# Fitting a minibinder to a surface of mixed chemistry

How can a small protein cover greasy side chains without stranding the charges beside them? That is the problem at this site on a glutamine amidotransferase type-2 domain-containing protein from Winkia, where hydrophobic loop residues lie among arginines and polar backbone groups.

The target: MCRMLVYVGPRAKSPADILGNGLAELVDLSHEHCHGWGEATMDSAPGKFAVRRCLEPAFMCNEFARISRMPGKNVMLHLRQASTGMGKGFESSHPFVADGMAFCHNGVFARPGRLRKWLASVDGPMPKGICDSEAYFCAVRYYARSMDLPEAIAAAADKAIEVSDGQWLSLNAMVMTAQGVYVYNRFKEGTAMLKEIPDRYRIQVRGGATGHGFVAGSQGFSLGRPGQQQWMRNGQMLFARAGNGDAIDVTPAIGEASTAPPAHTVANQQVRVGVGA

The 71-residue starting binder: MKLKLLDLEKLSDDRYLFIFQDEEGDYSLVYYDKKKDTMTSYRAMLPDELKDEAKKIIKDYVVNGKEFKKQ

Here is the predicted structure of the unmutated complex.
């Protein structure tokens, strides 16, 4: 299982500044079968990503210690689960970057080869490797040719679920663009994993309401301000604007309306992201 | 669908990692616990329909003493 973190805001902050004591918690997860990490930043120019990757676990990596103190206004970090001596790290290395997007996925789905076959059949973007996360990203890139990015992310997740024959755990994704970051909380209910760790695939968020930045992160570490983070709901998508980090709910209405019981909800509304809302 | 064993690593006396590739070219990473007789997959998911074939291959190496030679 991997862990991921994103920050966008008006002030450059390092991972250490963003997370406080949560940085040590995140690094401690790398002792438990986490191998390697990747970072994408977008500070030299909008849509221009600087990417750093290392195959060493974060707890023992000097480069990770260095980047954890490097400030950025747009920071995406991914710690990956154990890679068992396959030796071909780059084709499976988050963040994936293409088409002005930096992409991270936290989770797994079965049968990614079916997704690659489908992408070929529609003349879609093709992954360089065979991992499920890159194929998922290529599906996002395909749908983004014809629809807005929130809908494209949700459609790509639906296709991944379809080709897996319902054999998946999580399609949680973070997608950084020149305009800001999309955070999608999407996981399968009722799994054995969730019986043991009910919040395992919930995404935490902090800020996003006052122009002072936005933080989103996987379960398992603090976002640096105890009592100020809030869980996203399953199926929710947030967009946090580059520059100020103000966030809105951009959950596609079609997918939510087709699967949820009527909640007597008034029309979908723009909301500020609700840590403490 | 037929599984090909690409790699086998003994992690401890009772724990193993098997790396399979299926006919679609997909990898599956399967952790096997000999004491519990359990398979778990954390990263490259083994599809449910391949679990019986994977277990047969695992038993050949873990129980029946087959030797793995990496090509």
């Amino acid at each position: 299982m991997c862990r991921m973190l994103v920050y966008v805001g008006p002030r450059a902050k390092s991972p250490a500044d963003i997370l406080g004591n949560g940085l040590a918690e995140l690094v401690d997860l790398s002792h438990e079968h986490c191998h390697g990490w990747g970072e994408a930043t977008m500070d030299s120019a909008p849509g221009k990503f600087a990417v750093r990757r290392c195959l060493e676990p974060a707890f023992m990596c000097n480069e990770f210690a260095r980047i954890s103190r490097m400030p950025g206004k747009n920071v995406m970090l991914h710690l990956r689960q154990a890679s068992t001596g396959m030796g071909k790290g780059f084709e499976s290395s988050h963040p994936f970057v293409a088409d002005g997007m930096a992409f991270c996925h936290n989770g797994v789905f079965a049968r990614p080869g079916r997704l690659r076959k489908w992408l070929a059949s529609v003349d879609g973007p093709m992954p360089k490797g065979i991992c499920d996360s890159e194929a998922y990203f290529c599906a996002v890139r395909y749908y983004a040719r014809s629809m807005d990015l929130p809908e494209a992310i949700a459609a790509a997740a639906d296709k991944a679920i379809e080709v897996s024959d319902g054999q998946w755990l999580s399609l949680n994704a973070m997608v950084m663009t020149a305009q800001g970051v999309y955070v999608y909380n999407r996981f399968k209910e009722g799994t054995a994993m969730l019986k043991e760790i009910p919040d395992r695939y919930r995404i935490q968020v902090r800020g996003g309401a006052t122009g002072h930045g936005f933080v989103a992160g996987s379960q398992g570490f603090s976002l640096g301000r105890p009592g100020q983070q809030q869980w996203m709901r399953n199926g929710q998508m947030l967009f946090a604007r580059a520059g100020n980090g103000d966030a809105i709910d951009v959950t596609p209405a079609i997918g939510e309306a087709s699967t949820a019981p009527p909640a007597h909800t008034v029309a979908n509304q723009q909301v500020r992201v609700g840590v403490g809302a | 669908m037929k599984l090909k064993l690409l790699d086998l690593e003994k992690l401890s006396d009772d724990r193993y990692l098997f790396i399979f590739q299926d006919e679609e070219g997909d990898y599956s990473l399967v952790y096997y616990d000999k004491k519990k007789d359990t398979m778990t997959s954390y990263r490259a998911m083994l599809p449910d329909e391949l679990k019986d074939e994977a277990k047969k291959i695992i038993k050949d190496y873990v129980v029946n003493g087959k030797e793995f030679k990496k090509q």

Nothing here is measured: every structure is a prediction, and every effect on binding is a computed judgment of that interface.

At the start, binder Met45 rests against target Val108, Phe109, Ala110, Gln167, Trp168 and Leu169, while binder Asp26 and Glu49 pair with target Arg116 and Arg111, respectively. Each step edits the best binder so far, called the parent, and its edits carry forward only if the variant outranks it.

## Step 1

Q: Does the Leu17→Ser, Asp26→Phe, Asp48→His variant gain or lose affinity?

A: It loses much of its predicted affinity, and no reliable pose emerges. In the parent's third strand, Asp26 forms a salt bridge with target Arg116 and a hydrogen bond to the Gly113 backbone. Phenylalanine's ring can do neither, though the other edits may share the blame.

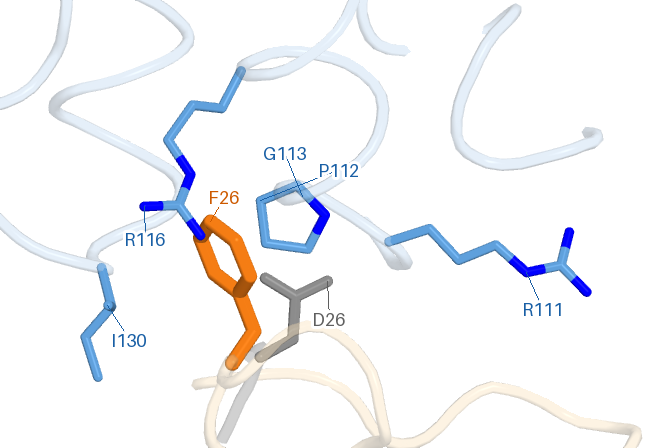
Binder Asp26→Phe, with the old side chain gray, the new one orange, and target residues including Gly113 and Arg116 blue. Throughout, dashed lines are the polar contacts of just the one model drawn; the text goes by what most predictions agree on, which may be fewer bonds.

## Step 2

Q: Do Glu24→Tyr and Pro47→Trp hurt or help binding?

A: They hurt predicted binding badly, leaving the binder's placement uncertain. Both sit in loops: the parent's Glu24 backbone hydrogen-bonds to target Arg116, and its Pro47 lies against target Arg111. A bulky indole may not fit where compact proline does.

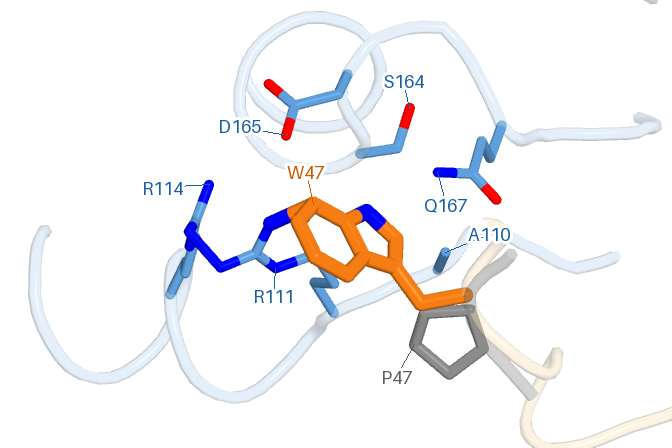
Binder Pro47→Trp near target Arg111 and Gln167.

## Step 3

Q: With Asp26→Gly, Tyr31→Asn and Tyr42→His, does the binder hold on as well as before?

A: No, it is predicted to hold less well, with no dependable pose. The two strand tyrosines make little target contact in this parent, so losing the binder's Asp26 carboxylate is the likeliest cause.

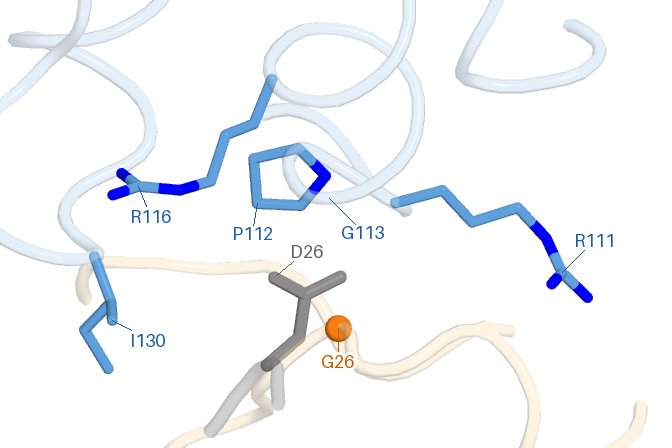
Binder Asp26→Gly beside target Pro112, Gly113 and Arg116.

## Step 4

Q: If we make Asp26→Pro, Tyr42→Thr and Glu49→Lys, do we lose affinity?

A: Yes, computed affinity falls steeply, and the complex is unresolved. The edits remove acidic partners for target Arg116 and Arg111. Lysine in the binder's helix may also repel that Arg111, and proline may distort the third strand.

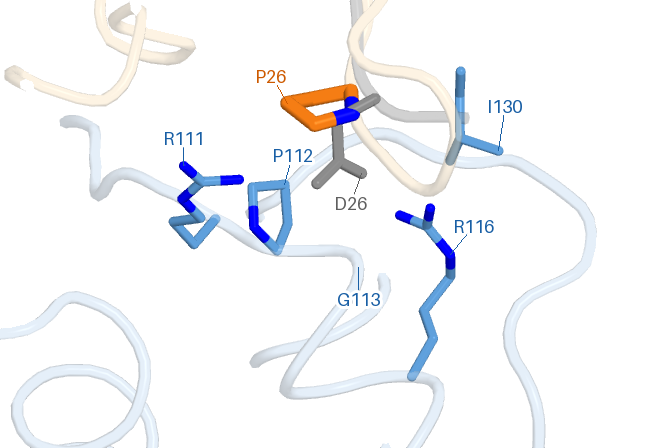
Binder Asp26→Pro, laid onto the parent's pose, near target Gly113 and Arg116.

## Step 5

Q: Should we expect Tyr27→Arg, Arg43→Asp and Met45→Thr to keep, gain or lose binding?

A: The variant is likely to lose binding, and it finds no convincing pose. Binder Tyr27 covers target Met86 and Ile130 in the parent, while binder Met45 reaches the patch around target Phe109. Charged arginine and short threonine probably suit these surfaces poorly.

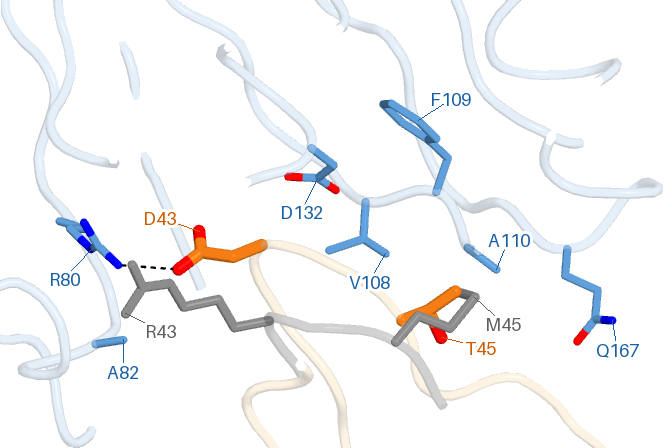
Binder Met45→Thr and Arg43→Asp with target Arg80, Phe109 and Asp132.

## Step 6

Q: Does the Leu17→Ala, Thr40→Ser variant gain or lose affinity?

A: It gains predicted affinity and becomes the parent. Binder Ala17, in the second strand, settles against target Thr84, which leucine only grazes. Binder Asp7 and Glu9 now reach target Met86, although binder Tyr27 leaves it. Smaller alanine may let the sheet sit closer, but Ser40 could contribute despite having no lasting target contact.

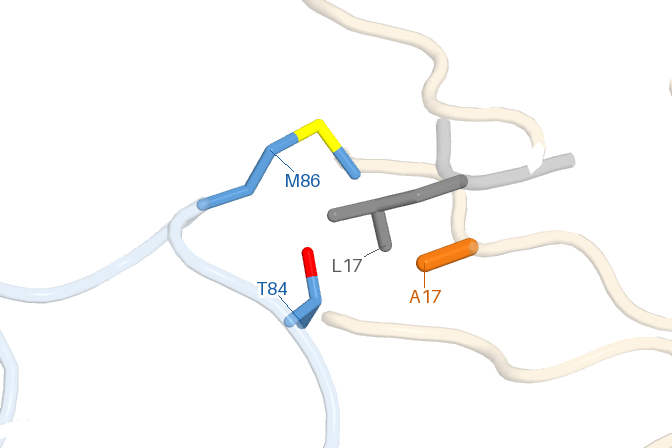
Binder Leu17→Ala beside target Thr84 and Met86.

## Step 7

Q: Do Asp26→Ala, Leu29→Val and Ala44→Leu hurt or help?

A: They hurt modelled binding severely, and no trustworthy pose remains. The salt bridge to target Arg116 is again forfeited. Valine may also fall short of target Thr84, while leucine may crowd target Phe90, which the parent's Ala44 touches.

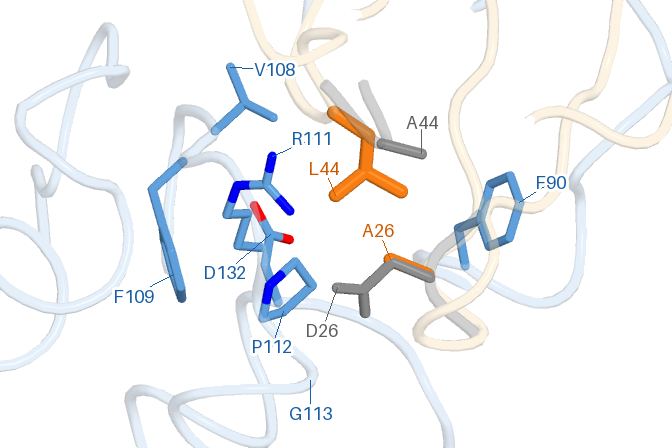
Binder Asp26→Ala and Ala44→Leu, laid onto the parent's pose, with target Phe90, Pro112 and Gly113.

## Step 8

Q: With Glu9→Thr, Tyr31→Met and Met45→Leu, does the binder hold on as well?

A: No, its predicted grip weakens. Binder positions 9 and 31 give up hydrogen bonds to target Thr84 and Ser83, respectively. Binder Leu45 still meets target Val108, Phe109 and Ala110 but misses Gln167, Trp168 and Leu169, suggesting that methionine's longer, unbranched chain spans the two loops better.

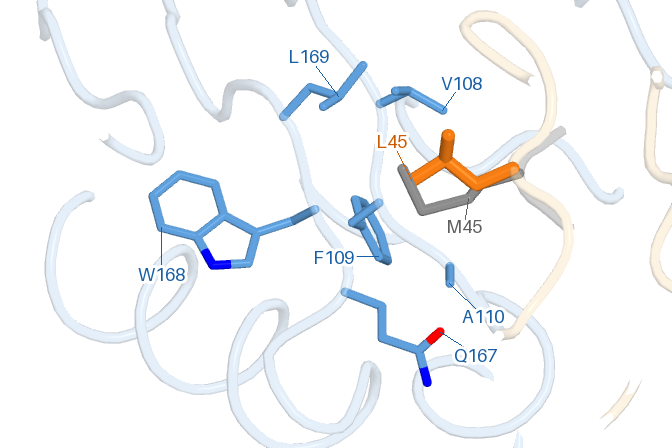
Binder Met45→Leu with target Phe109, Trp168 and Leu169.

## Step 9

Q: If we make Glu24→Arg, Tyr31→Asn and Glu49→Asp, do we lose affinity?

A: Yes, predicted affinity drops sharply, with no clear docking arrangement. This parent's Glu24 pairs with target Arg111 and Arg114, so arginine there probably brings repulsion. The binder's shorter Asn31 and Asp49 may also miss their partners.

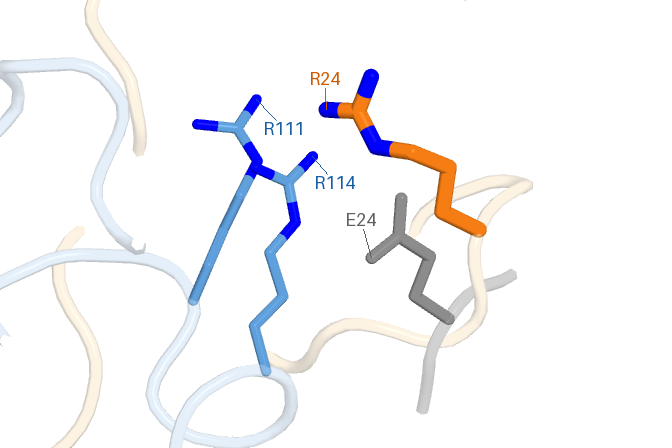
Binder Glu24→Arg near target Arg111 and Arg114.

## Step 10

Q: Is the Arg15→Phe, Tyr42→His, Arg43→Leu variant expected to keep, gain or lose binding?

A: It is likely to gain binding, and all three edits carry forward. The old binder's Arg43 sits near the like-charged target Arg80. In a shifted pose, loop residue Leu43 nestles against target Phe90, Glu91 and Cys131 and hydrogen-bonds to Asp132, backbone to backbone. Binder Phe15 picks up target His33, while binder His42 makes only glancing contact. Less repulsion and more nonpolar burial plausibly act together.

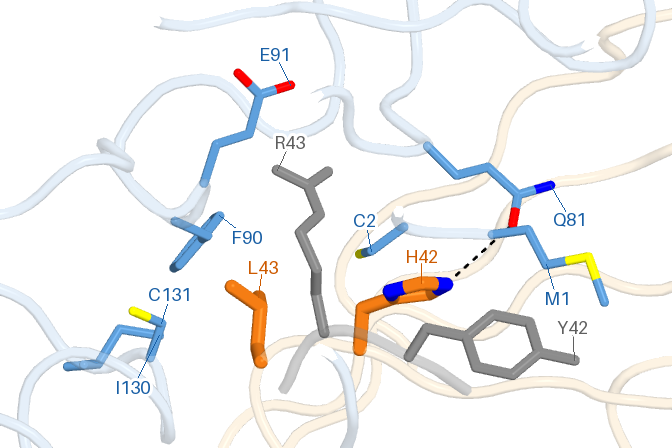
Binder Arg43→Leu and Tyr42→His, with the old binder laid onto the new pose, near target Gln81, Phe90 and Cys131.

## Step 11

Q: Does the Tyr31→Val, Leu43→Glu variant hold on as well as its parent?

A: No, it is modelled to hold less well. Binder Val31 lacks tyrosine's hydrogen bonds to the target backbone at Gln81, Ala82 and Ser83. Binder Glu43 keeps its backbone bond but leaves target Glu91 and Cys131, and its charge may be costly beside Phe90.

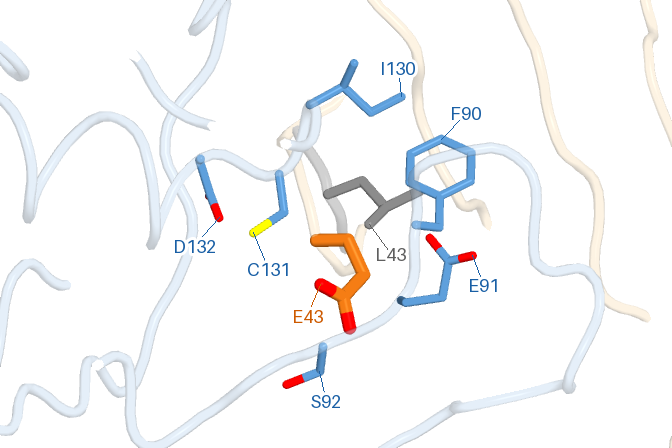
Binder Leu43→Glu with target Phe90, Cys131 and Asp132.

## Step 12

Q: Do Ala17→Leu, His42→Gly and Leu43→Glu hurt or help?

A: They hurt predicted binding greatly. Binder Glu43 gains a salt bridge to target Arg80 but leaves Phe90, and binder position 17 trades target Met86 for Thr84. The pose shifts, and binder Asp26 loses target Arg116. The new ion pair apparently cannot repay these losses.

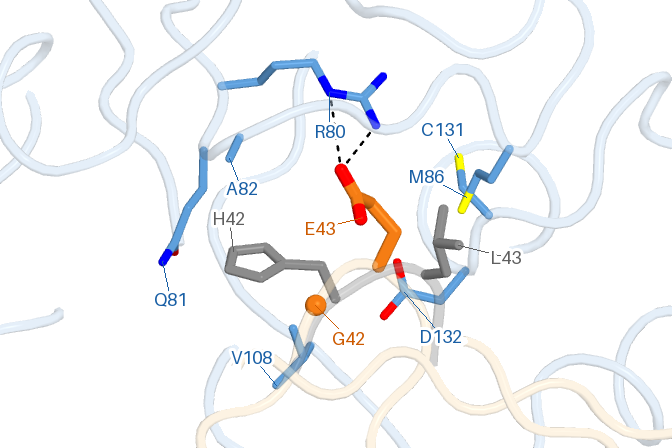
Binder Leu43→Glu and His42→Gly near target Arg80, Val108 and Cys131.

## Step 13

Q: With Asp26→Trp, His42→Thr and Met45→Val, is the hold as good as before?

A: No, the computed hold is far weaker, and the binder cannot be placed reliably. Tryptophan offers target Arg116 no negative charge, and valine is probably too short to span target Phe109 and Trp168. These effects cannot be separated here.

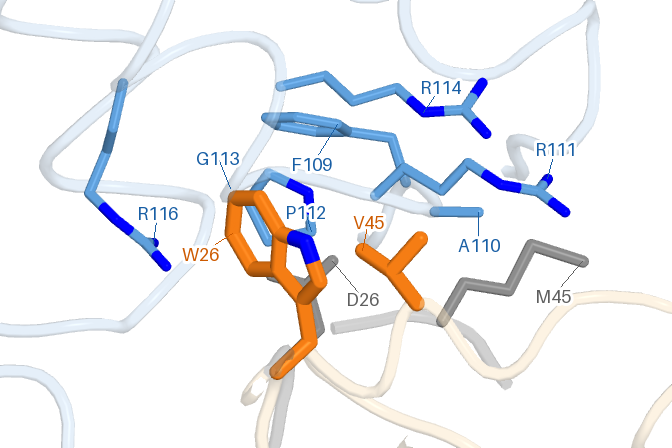
Binder Met45→Val and Asp26→Trp, laid onto the parent's pose, near target Phe109 and Arg116.

## Step 14

Q: If we make Glu9→Ser, Glu24→Asp and Leu43→Phe, do we lose affinity?

A: Yes, predicted affinity falls a long way. Binder Phe43 still touches target Phe90 but loses Cys131 and the backbone bond to Asp132 as the pose moves, so shape may matter as much as greasiness. Binder Ser9 also loses target Thr84 and Met86, whereas binder Asp24 still finds salt bridges.

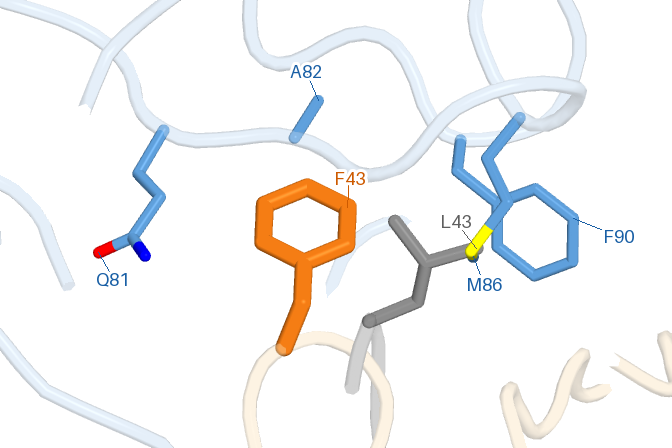
Binder Leu43→Phe, with the old binder laid onto the new pose, beside target Gln81, Met86 and Phe90.

## Step 15

Q: Should we expect Ala17→Leu and Leu43→Arg to keep, gain or lose binding?

A: A large loss is likely from these two reversions. Binder Arg43 keeps the backbone bond to target Asp132 but leaves Phe90, and binder positions 9 and 17 both lose target Met86. Poorer coverage of these nonpolar residues may explain the decline.

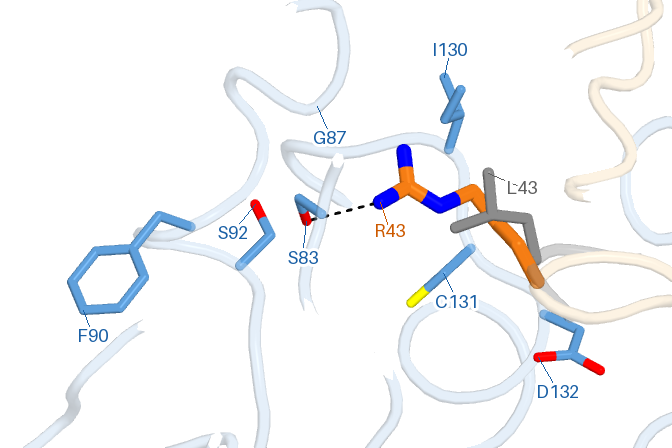
Binder Leu43→Arg with target Ser83, Phe90 and Asp132.

## Step 16

Q: Does the Ala17→Arg, Glu24→Ala variant gain or lose affinity?

A: It loses heavily in predicted affinity and has no settled pose. Arginine may be too large where the parent's Ala17 meets target Met86, and alanine at binder position 24 cannot form salt bridges with target Arg111 and Arg114.

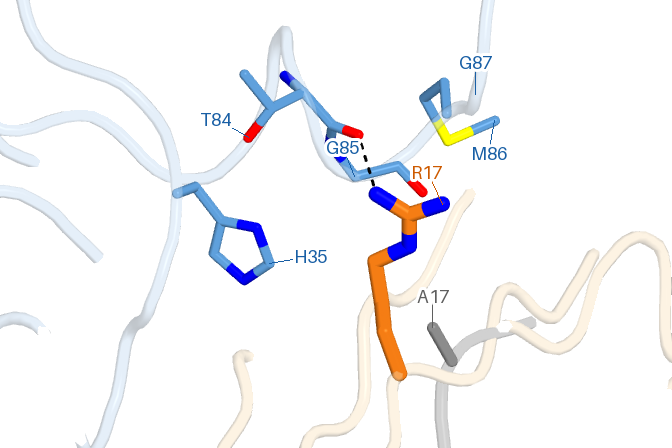
Binder Ala17→Arg near target Thr84, Gly85 and Met86.

## Step 17

Q: Do Asp14→Asn, Leu46→Val and Lys55→Leu hurt or help?

A: They help predicted binding and are kept. None of these positions, two in loops and one in the helix, makes sustained target contact before or after. Elsewhere, binder Asp22 and Glu23 gain salt bridges to target Arg111. The effect seems indirect, and the contacts do not reveal how it arises.

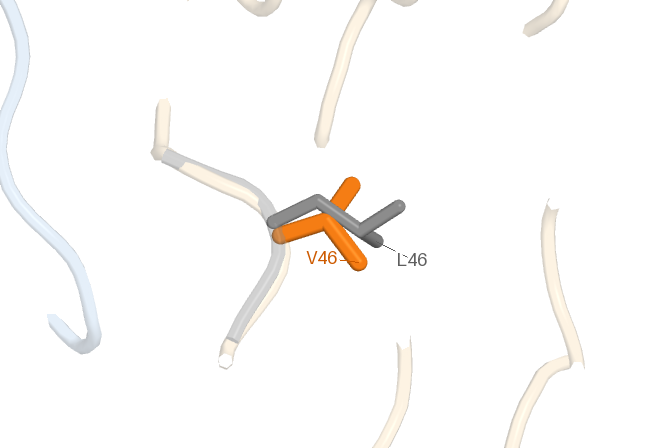
Binder Leu46→Val, with no target residue close enough to draw.

## What this target wants

The best design comes from step 17, and its predicted binding is far better than the starting binder's, with a confidently modelled interface. It carries Asp14→Asn, Arg15→Phe, Leu17→Ala, Thr40→Ser, Tyr42→His, Arg43→Leu, Leu46→Val and Lys55→Leu.

Its sequence: MKLKLLDLEKLSDNFYAFIFQDEEGDYSLVYYDKKKDTMSSHLAMVPDELKDEALKIIKDYVVNGKEFKKQ

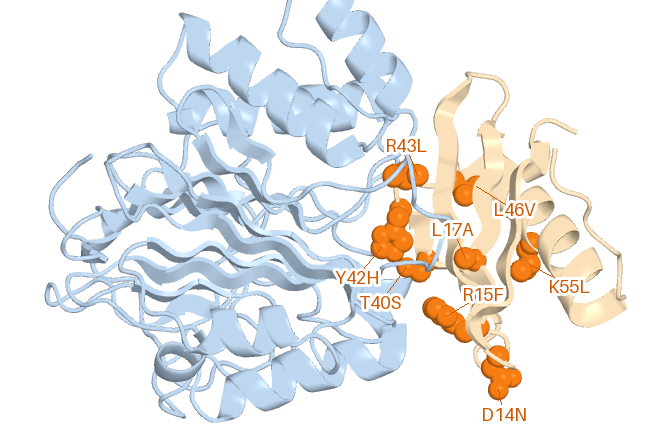
The final complex, with the target pale blue, the binder pale orange and side chains that differ from the start as orange spheres.

Every step combines edits, so preferences at single positions are inferences. The predictions favor acids facing the target's arginines: binder Asp26 for target Arg116 and the Gly113 backbone, and binder Asp22, Glu23, Glu24 and Glu49 around target Arg111. Every variant that replaces Asp26 or Glu24 fares worse.

They also favor nonpolar side chains of particular sizes on the binder: long, flexible Met45 between target Phe109 and Trp168, medium-sized Leu43 against target Phe90 and Cys131, small Ala17 by target Met86, and aromatic Phe15 on target His33. Binder Glu9 and Tyr31 supply the reach for hydrogen bonds to target Thr84 and Ser83.

On the binder, the predictions argue against bulk at 17, a charge or aromatic ring at 43, shorter side chains at 9, 31 and 45, and positive charges facing the target's arginines.